User: What surface does this minibinder cover on its target, a DUF2383 domain-containing protein from Sphingobacteriaceae?

Target: MSYQENYIKQLHTLLRLVTDSVEGYKSAAEHVDSTEYKDLFNNISRQRESIAAEFRERISGYGGNAEVESPDLMASLHRSWMGIKTAMTKKDDQAVMESCRNGDQALLDAFDDILQGDLLNNADLKTFIMDQRLKVNEVFLDLDDRYFKLFKKDPSI

Starting binder: MTEKELNKKFKKILKEFIKMFKDGTLTLEKVKKKFKPNDLEYFLIFLYLWRSKSKNYKYREQIRDIILFITKENYYEFLDIYLEARKILKKLQ

Predicted structure:
Amino acid sequence: MSYQENYIKQLHTLLRLVTDSVEGYKSAAEHVDSTEYKDLFNNISRQRESIAAEFRERISGYGGNAEVESPDLMASLHRSWMGIKTAMTKKDDQAVMESCRNGDQALLDAFDDILQGDLLNNADLKTFIMDQRLKVNEVFLDLDDRYFKLFKKDPSI
Amino acid sequence: MTEKELNKKFKKILKEFIKMFKDGTLTLEKVKKKFKPNDLEYFLIFLYLWRSKSKNYKYREQIRDIILFITKENYYEFLDIYLEARKILKKLQ
Repeated sequence: MSYQENYIKQLHTLLRLVTDSVEGYKSAAEHVDSTEYKDLFNNISRQRESIAAEFRERISGYGGNAEVESPDLMASLHRSWMGIKTAMTKKDDQAVMESCRNGDQALLDAFDDILQGDLLNNADLKTFIMDQRLKVNEVFLDLDDRYFKLFKKDPSI
Repeated sequence: MTEKELNKKFKKILKEFIKMFKDGTLTLEKVKKKFKPNDLEYFLIFLYLWRSKSKNYKYREQIRDIILFITKENYYEFLDIYLEARKILKKLQ
């Protein structure tokens, strides 16, 4: 596998996970009662659409097809967001937020795995992926703090 | 380095950085000048651990602001440090 083919494959992995988060946050917005959190989740979904567009443009720049999927990898990684959809059928704002938080953590873990891997020879691609990771991480930390504020985990209870 | 040693070394620095960030006077150069080459990794570990243990929402936000400032301002030099800190944090959790 050429370096270019490997870069396209890694970008496809992240594109699918980001695209799944677009749908995950759209679903979260539909299933929370709070108007504030409906707006927040719709804004996050739009951010993820913008990030997905960046990945598609980068894949095309390497000569890849932005619509190609890896079936084996997709089956494994898609489960993080399937769990979110299941939690949303319960119409529990705490469960919805917790599922979104867990989905974003899984997305960040995938970014980290790829950044630690075979991208060291392509500083431009590494910088691009890290820039997108920073956007996701900023939202994740904000969401984690909002979850704490609203639902406070008390170890004594 | 133990969690107790991290807290002793870095709690005062965090308070200073929070004040400087609020005042708009925190800079990359001040952050770099405050640490020996390897201390920034341990400071980031401290920030993540201390944030996770804080029960005060406002203080968690302030720690988050410092994490994001350091990572946004330093990430080209920081990536290897950040990835190593993440490995250590996973072992502690």

Model: It covers a helical face where the target's Leu115, Met130, Leu134 and Leu141 lie between acidic patches, one around Asp109 and Asp112, the other running from Glu138 to Asp145. All structures and binding outcomes here are computed, with no experiment behind them.

User: How do L68F and Y82W affect the binder?

Model: They are predicted to be tolerated, and the starting design remains the current lead. Phe68 in helix 4 rests against the target's Glu138 and Leu141, as leucine does. In helix 5, Trp82 trades tyrosine's hydrogen bond to target Arg133 for one to Asp112.

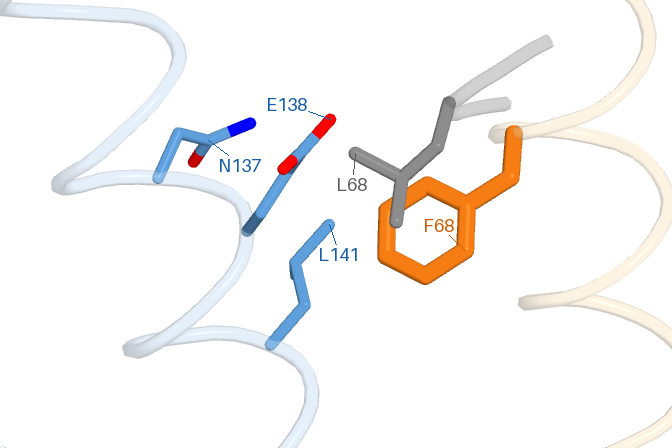
L68F, with the old side chain gray, the new one orange, and target Asn137, Glu138 and Leu141 blue. Here and below, any dashes link polar atoms that lie close in one sampled model; the text counts only contacts that most of the models share.

User: What about E41K with K72R?

Model: This variant is predicted to bind better and becomes the current lead. Arg72 in helix 4 keeps lysine's salt bridge to target Glu138, while position 41 in helix 3 makes no lasting contact either way. Arginine's broader charged group or the more positive net charge may suit this acidic face.

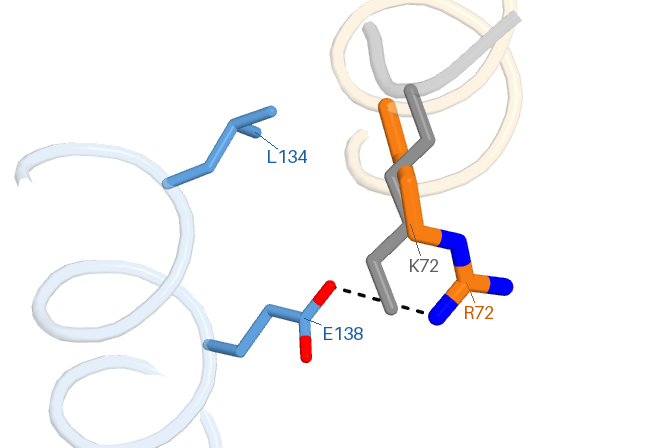
K72R beside target Leu134 and Glu138.

User: And R86N with K90R?

Model: The pair is predicted to be advantageous and is carried forward. In helix 5, Arg90 keeps lysine's salt bridge to target Asp113 and adds one to Asp109. Asn86 gives up a bridge to target Asp112 but removes a positive charge near Arg133. Either change could account for the gain.

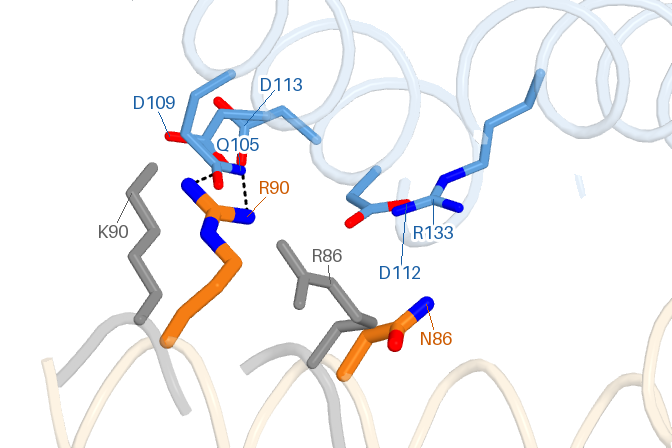
R86N and K90R with target Asp109, Asp112, Asp113 and Arg133.

User: What happens with Y48R and Y57T?

Model: Predicted binding is worse, so the current lead stays. Tyr48 in helix 3 grazes target Asn137 and Leu141, whereas Arg48 finds no stable partner. In helix 4, the smaller Thr57 keeps tyrosine's contact with target Lys149 but loses Asp145.

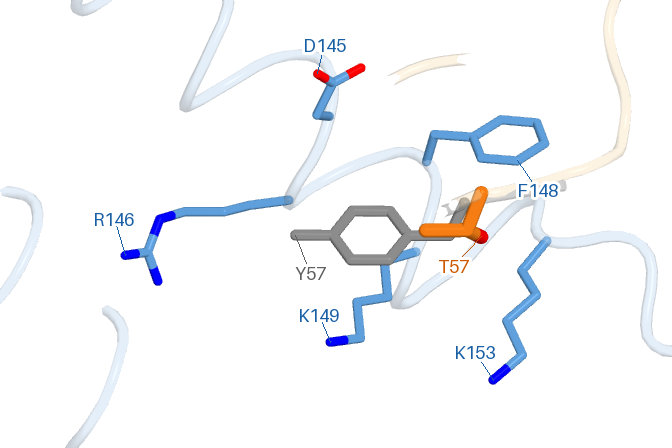
Y57T near target Asp145, Phe148 and Lys149.

User: How about R60M and L79K?

Model: This variant is predicted to bind far worse and has no reliable placement on the target. In the current lead, Arg60 of helix 4 pairs with target Asp144 and Asp145 and lies against Phe148, while Leu79 of helix 5 meets target Lys126 and Met130. Methionine cannot form salt bridges, and the new lysine may repel Lys126.

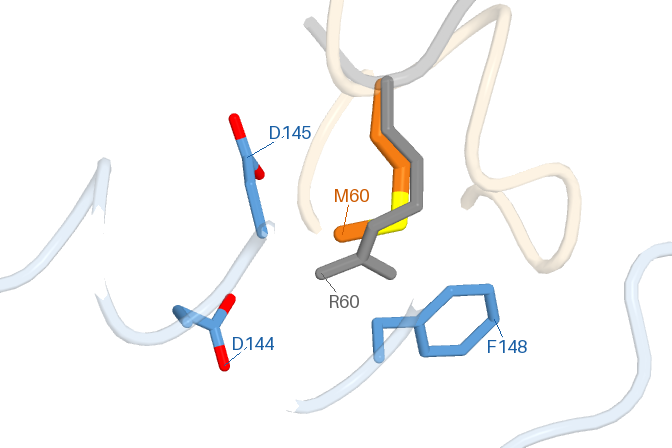
R60M with target Asp144, Asp145 and Phe148.

User: And R51A with E61Y?

Model: They are predicted to be severely damaging, leaving the bound arrangement uncertain. Arg51 in helix 3 bridges to target Asp144 and Asp145 and hydrogen-bonds to Leu141's backbone, which alanine's side chain cannot do. Glu61 in helix 4 only brushes target Asp145, but a bulky tyrosine might fit poorly. The effects cannot be separated.

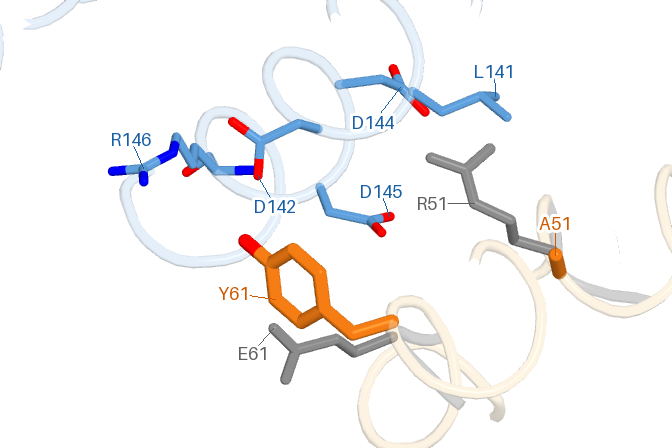
R51A and E61Y, overlaid on the earlier pose, near target Leu141, Asp144 and Asp145.

User: What do R60N and R64N do?

Model: Binding is predicted to be far worse, with no dependable complex. Arg64, a helical turn from Arg60, normally pairs with target Asp142 and Asp145 and covers Leu141. Short, neutral asparagines probably lack the reach and charge for this acidic cluster.

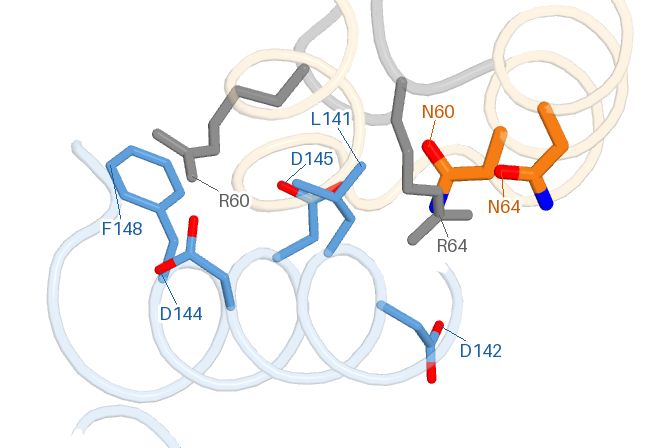
R60N and R64N, overlaid on the earlier pose, facing target Asp142, Asp144 and Asp145.

User: What about Y57T with I81D?

Model: This variant is predicted to bind better and becomes the current lead. Thr57 sits against target Phe148 and Lys149, where tyrosine meets Asp145 and Lys149. Neither residue at 81 in helix 5 holds a target contact, so the contacts do not clearly explain the gain. It does suggest that Y48R is the liability in the earlier pairing.

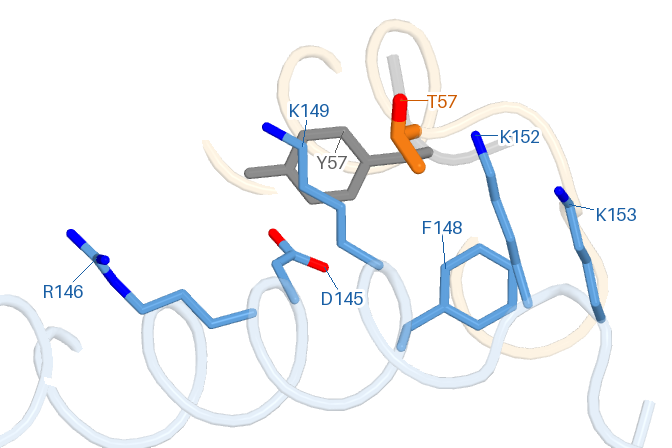
Y57T beside target Asp145, Phe148, Lys149 and Lys152.

User: And Y48R with E61K?

Model: The pair is predicted to be highly damaging, and its placement is unresolved. Tyr48 hydrogen-bonds to target Asn137 in the current lead, while Glu61 only skims Asp145. Losing the tyrosine is a plausible cause, though Lys61 may contribute.

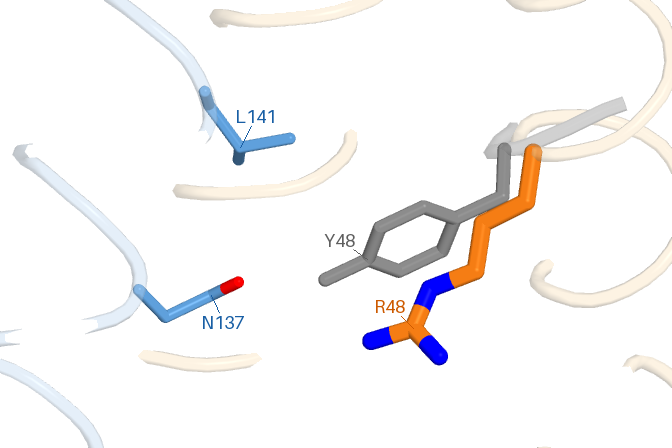
Y48R with target Asn137 and Leu141.

User: How do S54I and R72H fare?

Model: The variant is predicted to bind worse. His72 touches target Leu134 and hydrogen-bonds to its backbone, but arginine's salt bridge to Glu138 is gone, and a mostly neutral histidine probably compensates poorly. Loop position 54 only grazes target Phe148 with either side chain.

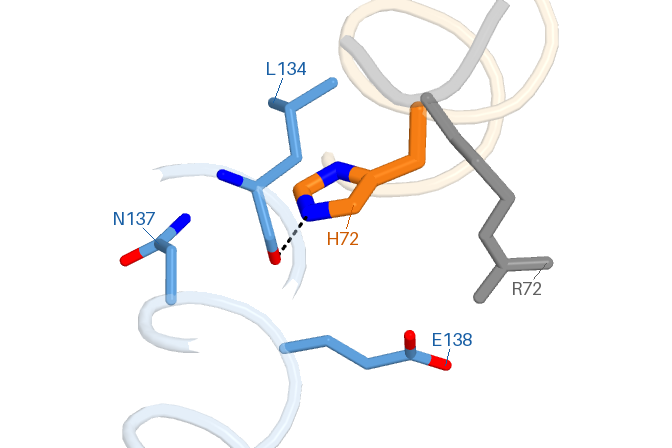
R72H near target Leu134, Asn137 and Glu138.

User: What about R60F and L83F?

Model: Predicted binding is far worse, with no trustworthy arrangement. Phe60 cannot keep arginine's salt bridges. Leu83 in helix 5 nestles against target Leu115 and makes a backbone hydrogen bond with Gln116, and a larger ring might crowd that spot.

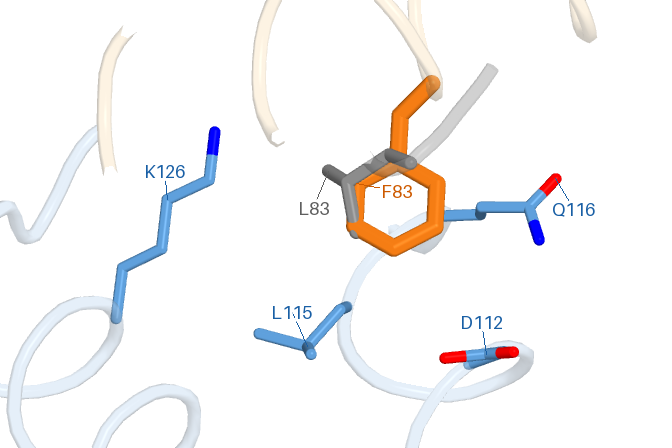
L83F among target Asp112, Leu115, Gln116 and Lys126.

User: And Y48V with N74H?

Model: These substitutions are predicted to be strongly damaging. Val48 loses tyrosine's hydrogen bond to target Asn137, although the binder's Tyr82 picks up that partner. Loop position 74 has no persistent contact before or after, so suspicion again falls on replacing Tyr48.

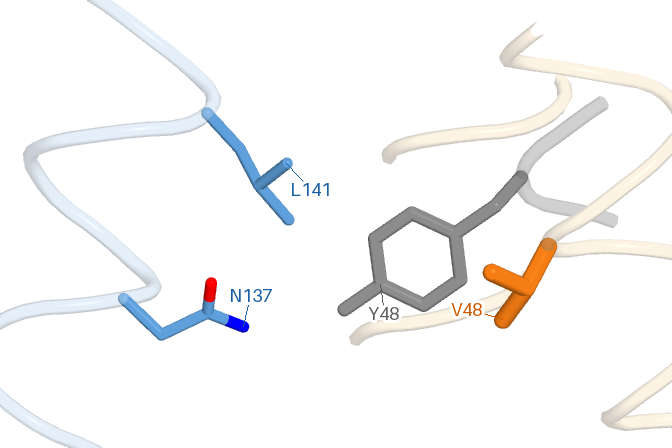
Y48V beside target Asn137 and Leu141.

User: What do R72Q and L83E do?

Model: The variant is predicted to bind far worse and cannot be placed with confidence. Gln72 lacks the charge to pair with target Glu138, and Glu83 would put a carboxylate where leucine meets the target's nonpolar Leu115. Both could hurt.

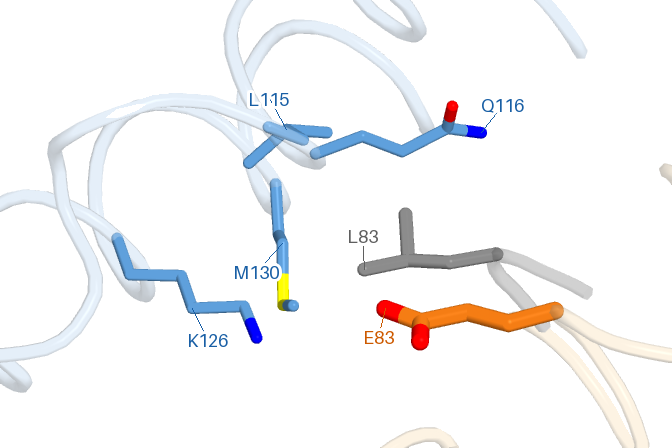
L83E with target Leu115, Gln116, Lys126 and Met130.

User: How about T57Q and R64H?

Model: They are predicted to be very damaging, with no settled binding mode. His64 is unlikely to reproduce arginine's bridges to target Asp142 and Asp145, and the longer Gln57 may disturb threonine's fit against target Phe148 and Lys149.

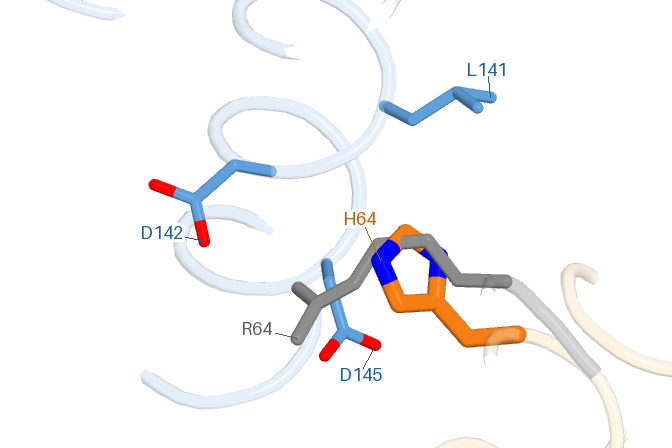
R64H facing target Leu141, Asp142 and Asp145.

User: And R51M with L79F?

Model: The pair is predicted to be tolerated, leaving the current lead unchanged. Met51 loses arginine's contacts with target Leu141, Asp144 and Asp145. The binder shifts, and Phe79 lies against target Leu115, Met130 and Arg133, where leucine meets Lys126 and Met130. New packing may offset the lost salt bridges.

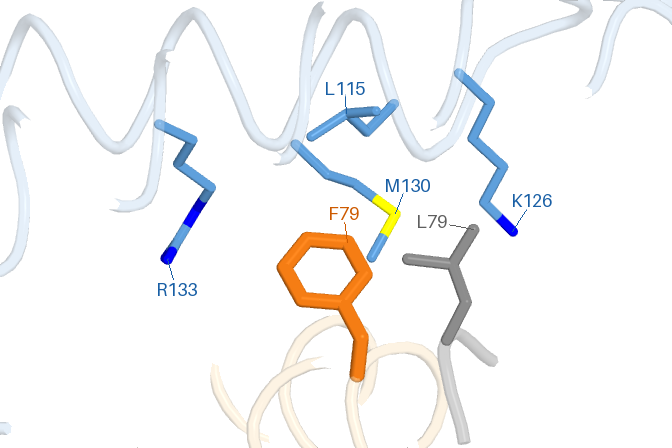
L79F among target Leu115, Lys126, Met130 and Arg133.

User: Which design comes out best, and what does this target want?

Model: The best carries E41K, Y57T, K72R, I81D, R86N and K90R, and is predicted to bind far better than the start, with a confidently modelled interface.

Final binder: MTEKELNKKFKKILKEFIKMFKDGTLTLEKVKKKFKPNDLKYFLIFLYLWRSKSKNTKYREQIRDIILFITRENYYEFLDDYLEANKILRKLQ

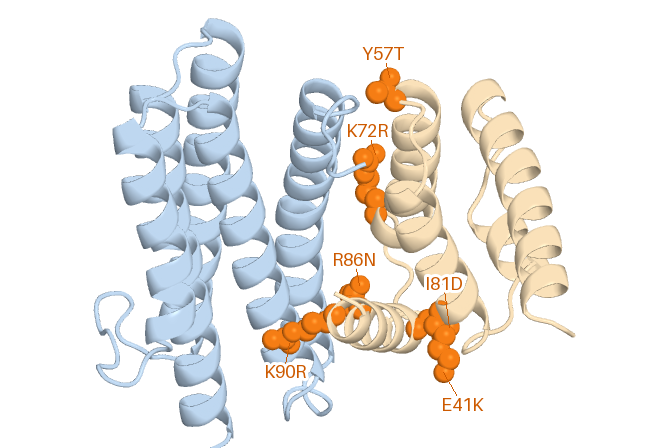
The final complex, with the target pale blue, the binder pale orange and the substituted side chains as orange spheres.

The predictions favor long, positive side chains facing the target's acidic patches: Arg60 and Arg64 at Asp142, Asp144 and Asp145, Arg72 at Glu138, and Arg90 at Asp109 and Asp113. Between these, they favor nonpolar packing from binder positions 68, 79 and 83, with phenylalanine tolerated at 68 and 79, plus Tyr48 reaching target Asn137. The binder's Arg51 also forms salt bridges but appears replaceable alongside L79F.

Because the substitutions come in pairs, individual effects remain inferences. Still, the predictions argue against removing the arginines at 60, 64 or 72, replacing Tyr48, or putting charge at 79 or 83.